Mutating a minibinder against a Cucurbita BRANCHLESS TRICHOME-like protein

The target was the BRANCHLESS TRICHOME-like protein from Cucurbita, or possibly one domain of it. Its site was largely helical, with leucines, methionines and valines set among charged side chains.

Target sequence: MEEEMVMVMMNDDTSPRWKLYENPFYINTPHKSSTTNGNPFKRRMDWELHLERNHILELQTQLRYERKARKKVESLAKRLLKELNEERKQREAMEGVCHELATHISSHQPHKEIQEERNMLRLAPALREERLQMKLAEVKTVFEHMLSQLQSETTTTFPGGGRYGRRRD

Starting binder: PSLLSRLVPLSPEQQAAGVARITFLIRKARRVYPGDPRKIRERERILLPYARNEGIDVDRVLAGLR

The predicted pose of the binder on its target:
């Protein structure tokens, strides 16, 4: 985070490729800086390069943050998918046991007992479906919160530069 | 920790119905396979984890089977 920013800044300071790409029209490499405010054209160009360099550093920092956030979301999604798959397997196994045991209902018992046994063996657990829907809603809320956090941080970076002083993590 | 382990707690009525259903299913399996403890155990290994995942009190189920 901070270490990566420092590393980029150091490289930017010494890279001839960077200067060549940005300065094909750098008129002469004036080092006489001066005591007298120097060449106005060079002073304006230097200020513009400084602004562009700072903007690039901000974009690089934002990109690294977004990459880290994306990897966190991807890891969460993979864990969620694995857990949903395991729950599906448990449901299918439970359905299999219920179906299997349902083939052993005695037809010689009173109708009321047969009906109660059918209800106990029937796979229609409104309870499970309701709880699954609530669990999925809770997961959706977690994902929406993480996405909103990510959007808020990117918006704050651009519109109000000075308001972004907040480091993450 | 499991991302889906946070379940809305069962009401007391839902808990009692769930305990009764799982207890019944285990008893039914024992009646269907009376001389085959391996088959009974295989069904219990499906039913009890399912009950736990649904928030059903497995200790009450086991107490009812003693």
């Amino acid at each position: 985070m901070e270490e990566e920013m420092v590393m980029v800044m150091m490289n930017d300071d010494t890279s001839p490729r960077w200067k060549l790409y940005e300065n094909p029209f750098y008129i002469n490499t004036p080092h006489k800086s001066s005591t007298t405010n120097g060449n106005p054209f060079k002073r304006r160009m230097d200020w513009e390069l400084h602004l562009e360099r700072n903007h690039i550093l901000e974009l690089q920092t934002q990109l690294r943050y977004e990459r880290k956030a994306r990897k966190k979301v991807e890891s969460l999604a993979k864990r969620l998918l694995k857990e949903l798959n395991e729950e599906r397997k448990q449901r299918e196994a439970m359905e299999g046991v219920c179906h299997e045991l349902a083939t052993h209902i005695s037809s010689h018992q009173p109708h009321k007992e047969i009906q109660e046994e059918r209800n106990m063996l029937r796979l229609a657990p409104a309870l499970r479906e309701e709880r699954l829907q609530m669990k999925l809603a809770e997961v959706k809320t977690v994902f929406e919160h993480m996405l909103s956090q990510l959007q808020s941080e990117t918006t704050t970076t651009f519109p109000g530069g000075g308001r972004y002083g907040r480091r993450r993590d | 920790p499991s991302l889906l382990s946070r379940l809305v707690p069962l009401s007391p009525e839902q808990q009692a119905a769930g305990v009764a259903r799982i207890t019944f299913l285990i008893r039914k399996a024992r009646r269907v396979y009376p001389g085959d403890p391996r088959k009974i155990r295989e069904r219990e290994r499906i039913l009890l984890p399912y009950a736990r995942n649904e928030g059903i009190d497995v200790d009450r189920v086991l107490a009812g089977l003693r």

All structures and binding outcomes here were computed, and none was measured in an assay. The binder had 66 residues, so any higher residue number below belongs to the target. The starting design served as the first running best.

1. R43W replaced an arginine in binder helix 3 that lay against target V97 and formed a salt bridge with E100. Per the model, it probably impaired recognition severely. No reliable bound arrangement emerged, perhaps because the rigid indole was too bulky for the space beside V97.

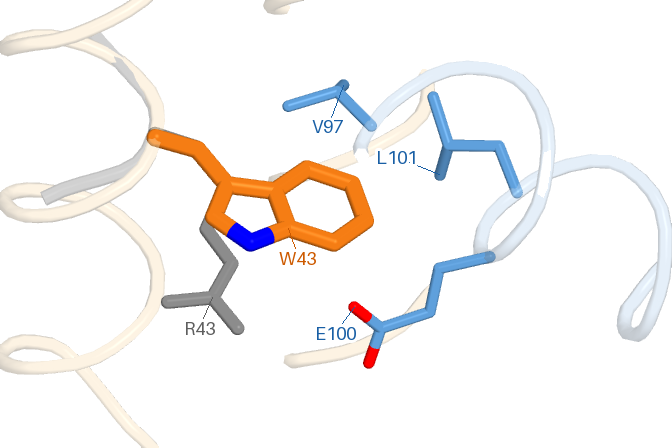
R43W beside target V97, E100 and L101, with the old side chain in gray, the new one in orange and target residues in blue. Dashes in these pictures mark polar contacts in a single prediction; only those that persist from model to model count as bonds in the text.

2. R43E reversed the charge of the same arginine, the partner of target E100. With it in place, the target was predicted to be engaged far worse than by the running best. The binder could not be placed with confidence, and repulsion between the new carboxylate and E100 was a likely cause.

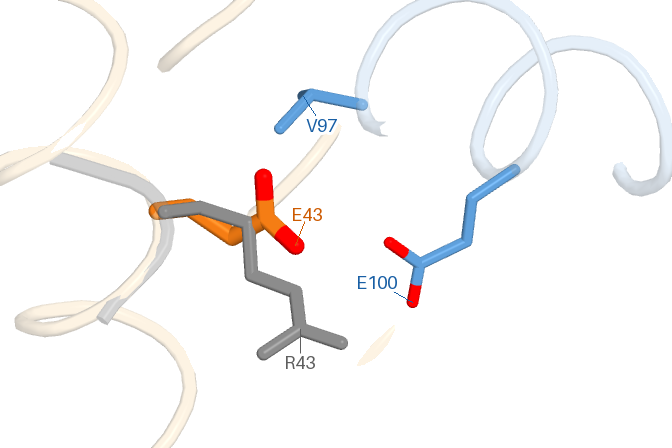
R43E laid onto the earlier design's pose, with target V97 and E100.

3. I46L altered a helix 3 residue resting on target A93 and V97. Once it was introduced, binding was expected to weaken. The pose became uncertain. Since the two side chains are isomers, this patch may have been sensitive to where the chain branches.

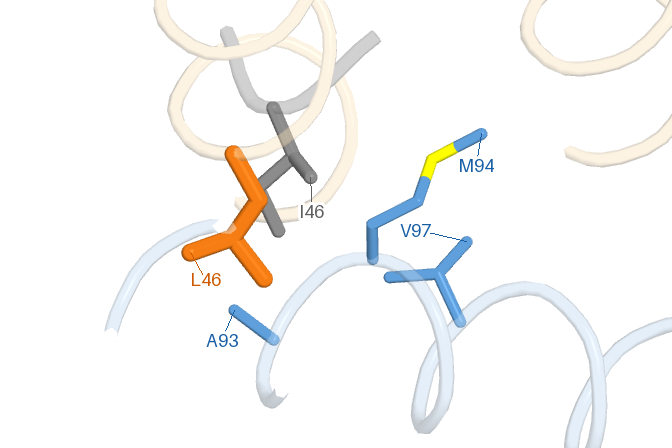
I46L with target A93, M94 and V97.

4. L7D/F24I changed a helix 1 leucine lying along target R131 and K135, and a helix 2 phenylalanine covering E117, M120 and L121. If both mutations were made, the model suggested, binding would be compromised. D7 only grazed K135, I24 held no lasting contact, and binder K28 traded target H104 for I105. Both mutations gave up nonpolar packing, so neither could be blamed alone.

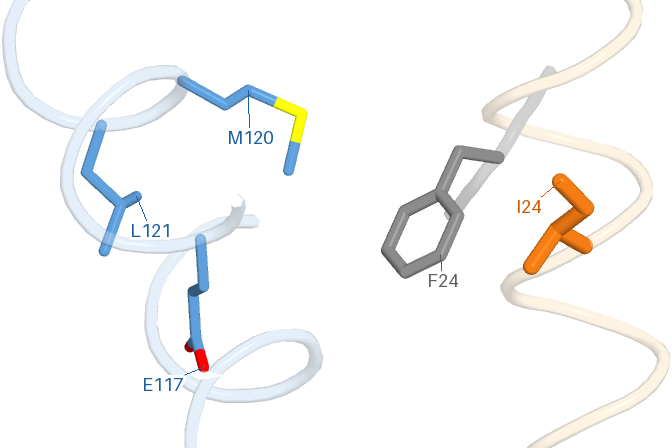
F24I with target E117, M120 and L121.

5. R43L put a medium-sized aliphatic residue in place of the arginine touching target V97 and E100. Where it was made, predicted affinity was roughly preserved, and the running best stood. L43 still met V97, while binder K39 took over the salt bridge to E100, which probably compensated for the missing arginine.

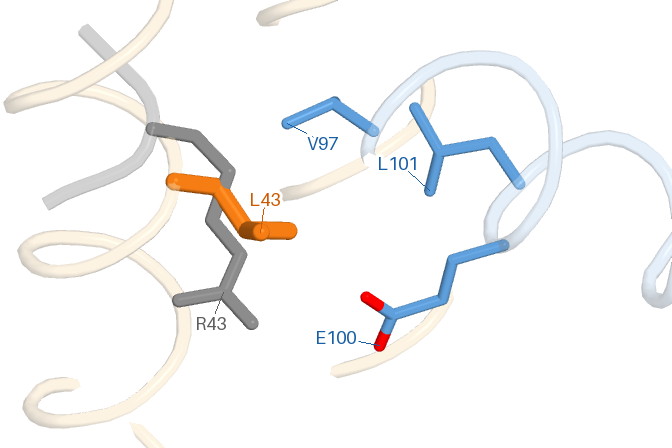
R43L with target V97, E100 and L101.

6. N53H replaced a helix 3 asparagine hydrogen-bonded to target Q90. The variant was predicted to be affinity-lowering. Histidine leaned on E87 and Q90 without that bond, and binder R21 lost its bond to the M120 backbone. The added packing apparently did not repay the polar contacts.

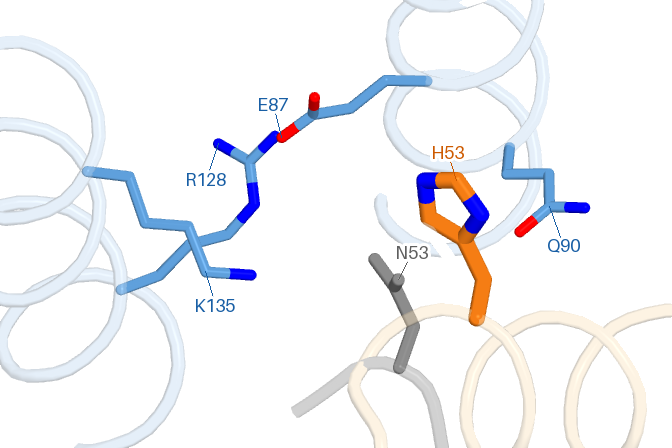
N53H with target E87, Q90, R128 and K135.

7. F24D put a short acid where the aromatic ring had covered target E117, M120 and L121. By the model's account, recognition probably suffered. D24 sat near the like-charged E117, and binder K28 let go of L101 and H104. Together with the earlier F24I design, this suggested a need for the ring's broad surface, with repulsion an added cost here.

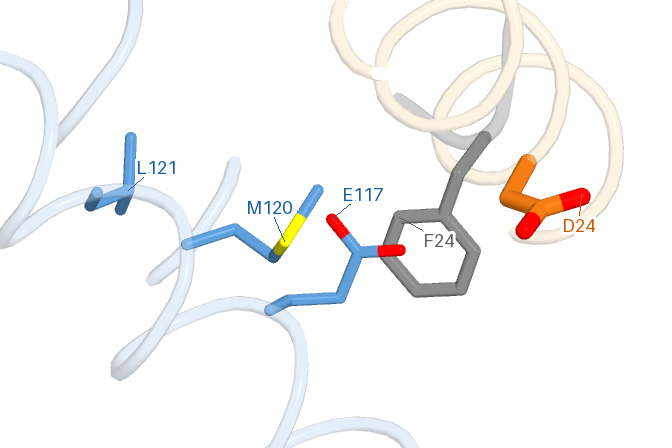
F24D with target E117, M120 and L121.

8. I46Y exchanged the isoleucine on target A93 and V97 for an aromatic residue. With tyrosine there, modelled engagement was far poorer than for the running best. No convincing complex formed. A spot that disfavored even leucine probably had little room for a phenol ring.

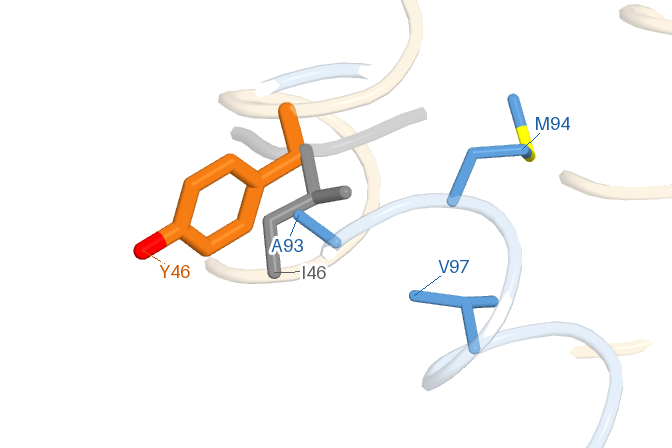
I46Y with target A93, M94 and V97.

9. R43L/L47M changed both the arginine on target V97 and E100 and the leucine one turn along, which touched M94 and V97. With the pair introduced, binding was predicted to improve, and this became the running best. L43 met V97, M47 kept both of the leucine's partners, and binder K39 again bridged to E100. Because R43L alone had been neutral, the gain pointed to L47M, by itself or in concert with L43. Flexible methionine may have fitted the same patch more closely.

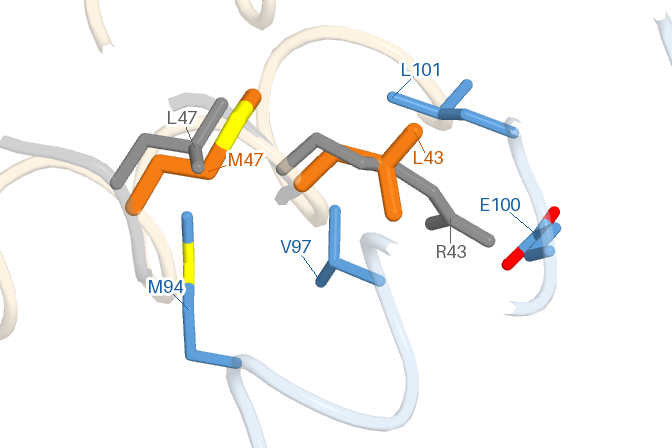
R43L/L47M with target M94, V97, E100 and L101.

10. G18Q added a side chain at a helix 2 position with no persistent target contact. If it were made, the calculation indicated, binding would probably be improved, and it was carried forward. Q18 had no steady partner either, so contacts did not explain the gain. Replacing glycine may simply have steadied the helix.

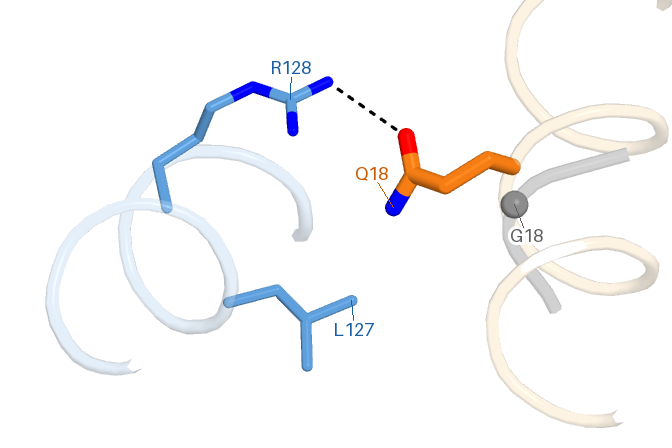
G18Q with target L127 and R128.

11. R21M replaced a helix 2 arginine that by then only rested against target M120. Where it was made, computed affinity climbed, giving a new running best. M21 settled on A124 and L127, while binder S2 and L4 picked up E87 and binder Q14 reached M134. An uncharged chain plausibly suited the nonpolar alanine and leucine better.

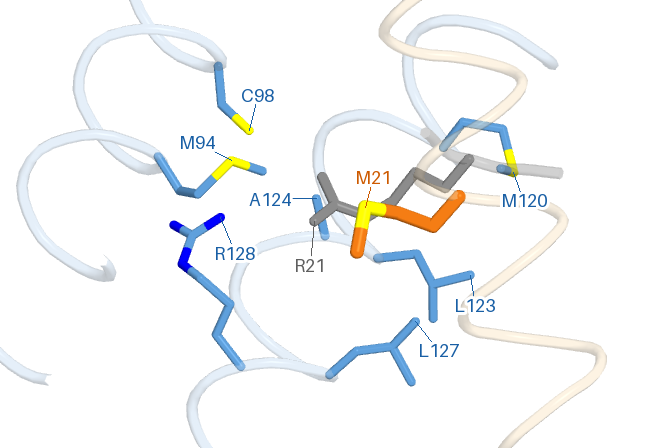
R21M with nearby target residues including M120, A124 and L127.

12. Y33K changed the loop tyrosine that hydrogen-bonded to target E100. The model classed this variant as strongly affinity-lowering and found no dependable pose. Although lysine can pair with glutamate, charge seemed no substitute for a hydroxyl held in position by a rigid ring.

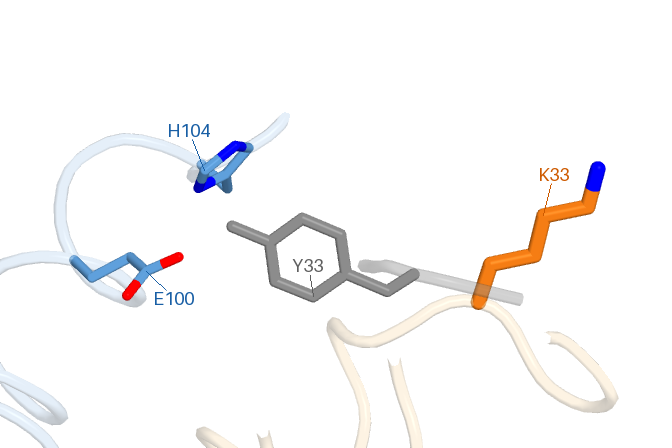
Y33K laid onto the earlier design's pose, with target E100 and H104.

13. L3M altered a helix 1 leucine that touched target R79, L80 and E83 and made a backbone hydrogen bond to E83. Per the model, recognition was probably left intact, and the running best was unchanged. Methionine reproduced all those contacts, as might be expected of a similarly sized nonpolar residue.

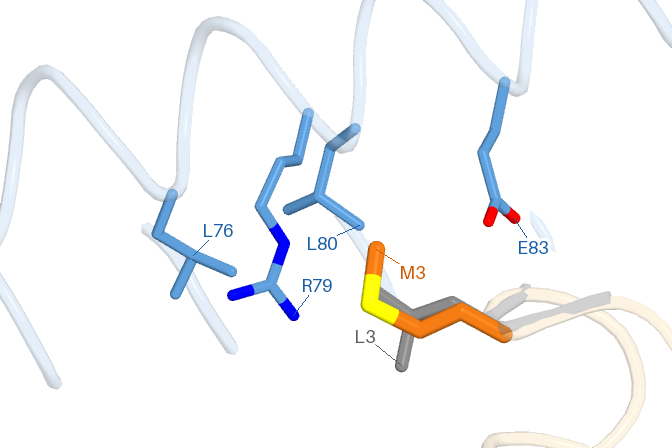
L3M with target L76, R79, L80 and E83.

14. E54Y replaced a helix 3 glutamate that sat near target E87, formed salt bridges with R131 and K135, and made a backbone hydrogen bond to R131. With it in place, predicted engagement fell far below that of the running best. Tyrosine kept the backbone bond and lay against both basic residues, but the salt bridges were gone, which was probably the main cost.

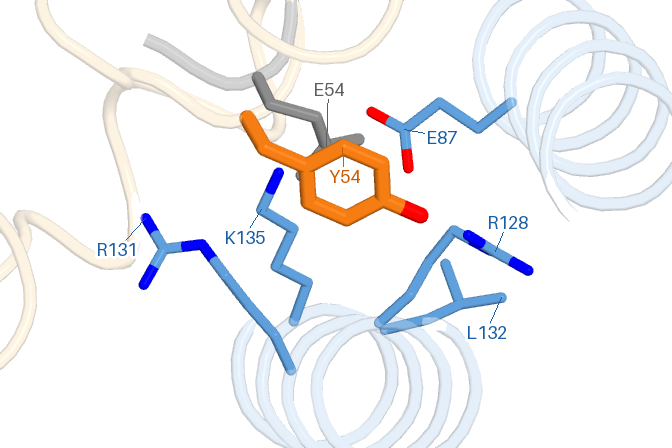
E54Y with target E87, R128, R131, L132 and K135.

15. S2P/F24Q changed the loop serine hydrogen-bonded to target E87 and the phenylalanine on E117, M120 and L121. Once both were introduced, binding was expected to weaken greatly, and the binder's placement became unreliable. Proline lacks the hydroxyl and glutamine the aromatic face. The result fitted the other F24 designs, though the two effects could not be separated.

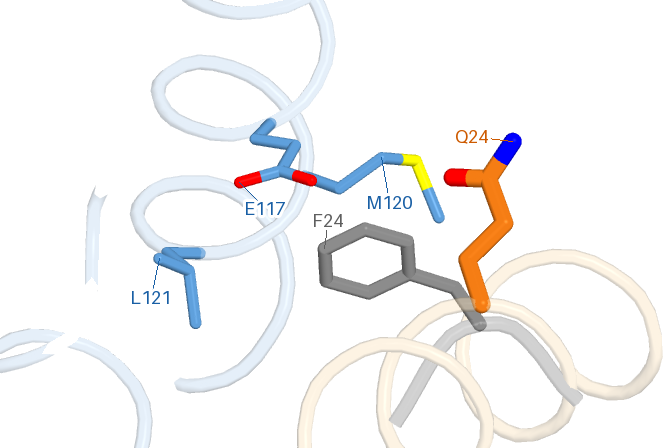
F24Q laid onto the earlier design's pose, with target E117, M120 and L121.

16. K39A shortened the helix 3 lysine now paired with target E100. Were it made, binding would probably be badly compromised, according to the model. No trustworthy pose remained. With R43 already replaced, the mutation presumably left E100 without a positive partner.

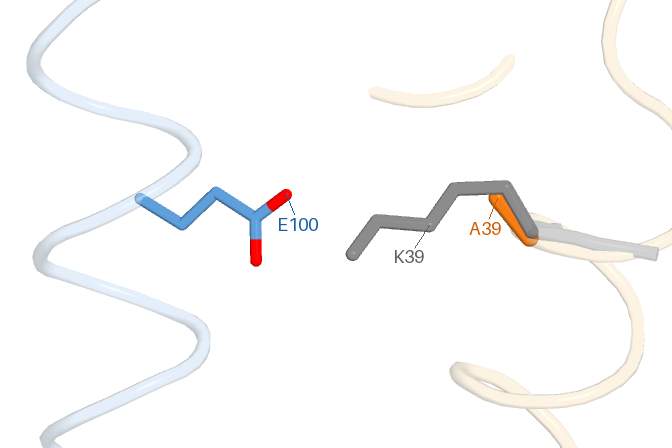
K39A laid onto the earlier design's pose, with target E100.

17. E54L put an aliphatic residue in place of the glutamate bridging target R131 and K135. Here predicted affinity dropped steeply. L54 touched only R128, and binder S2, L3 and L4 each lost a contact. Two differently shaped neutral replacements had now fared alike, suggesting that the negative charge mattered.

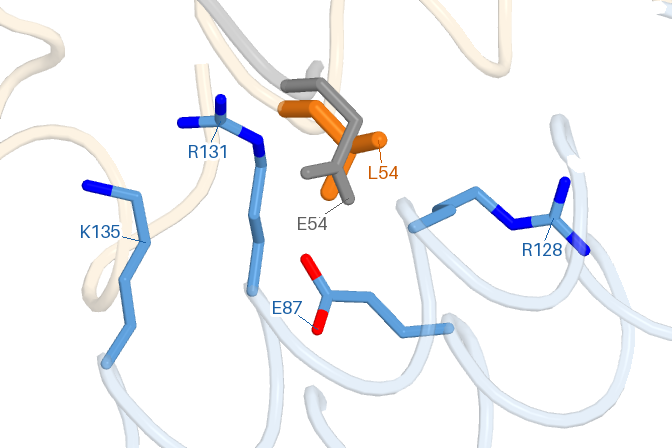
E54L with target E87, R128, R131 and K135.

18. L3H placed a polar ring where leucine had met target R79, L80 and E83. The variant was predicted to be roughly affinity-preserving and was not carried forward. H3 lay against E83 and hydrogen-bonded to it, but no longer reached R79 or L80. That packing seemed dispensable, or was offset by a new backbone hydrogen bond between binder S5 and target R131.

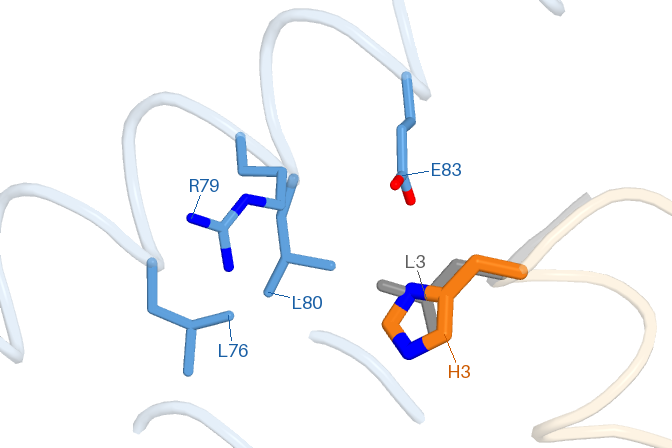
L3H with target L76, R79, L80 and E83.

19. L10S/K28W changed a loop leucine on target R131 and a helix 2 lysine that lay on L101, bonded to the H104 backbone and paired with E117. In the model, the pair probably impaired recognition greatly, leaving no well-defined complex. Serine offers little nonpolar surface and tryptophan cannot form a salt bridge, so either or both could have been responsible.

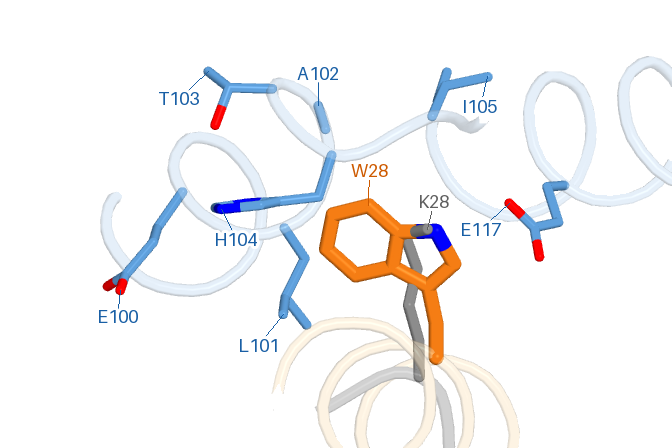
K28W laid onto the earlier design's pose, with target residues including L101, H104 and E117.

The best design overall was design 11, carrying G18Q/R21M/R43L/L47M. It was predicted to bind far better than the start, with a confidently modelled interface.

Final binder: PSLLSRLVPLSPEQQAAQVAMITFLIRKARRVYPGDPRKIRELERIMLPYARNEGIDVDRVLAGLR

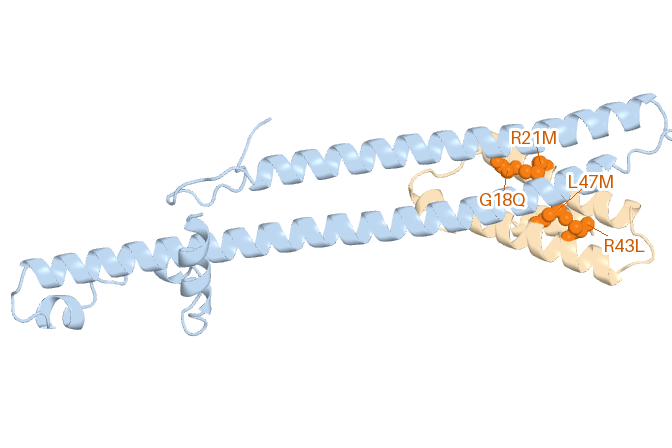
The whole final complex, with the target in pale blue, the binder in pale orange and the side chains changed by G18Q/R21M/R43L/L47M as orange spheres.

The predictions favored a closely fitted nonpolar face. On binder helix 3, that meant L43, I46 and M47 over target A93, M94 and V97. On helix 2, it meant methionine at 21 against A124 and L127, phenylalanine at 24 against M120 and L121, and glutamine over glycine at 18. Around this face they favored partners for the target's polar groups: binder K39 and Y33 for E100, N53 for Q90, and an acid at 54 for R131 and K135. Binder K28 also paired with target E117, though it was never mutated alone.

Binder position 3 tolerated both methionine and histidine. The predictions argued against tryptophan or an acid at 43, a reshaped or larger residue at 46, loss of the ring at 24 or 33, removal of the charge at 39 once R43 was gone, and trading the polar bonds at 53 or 54 for packing alone.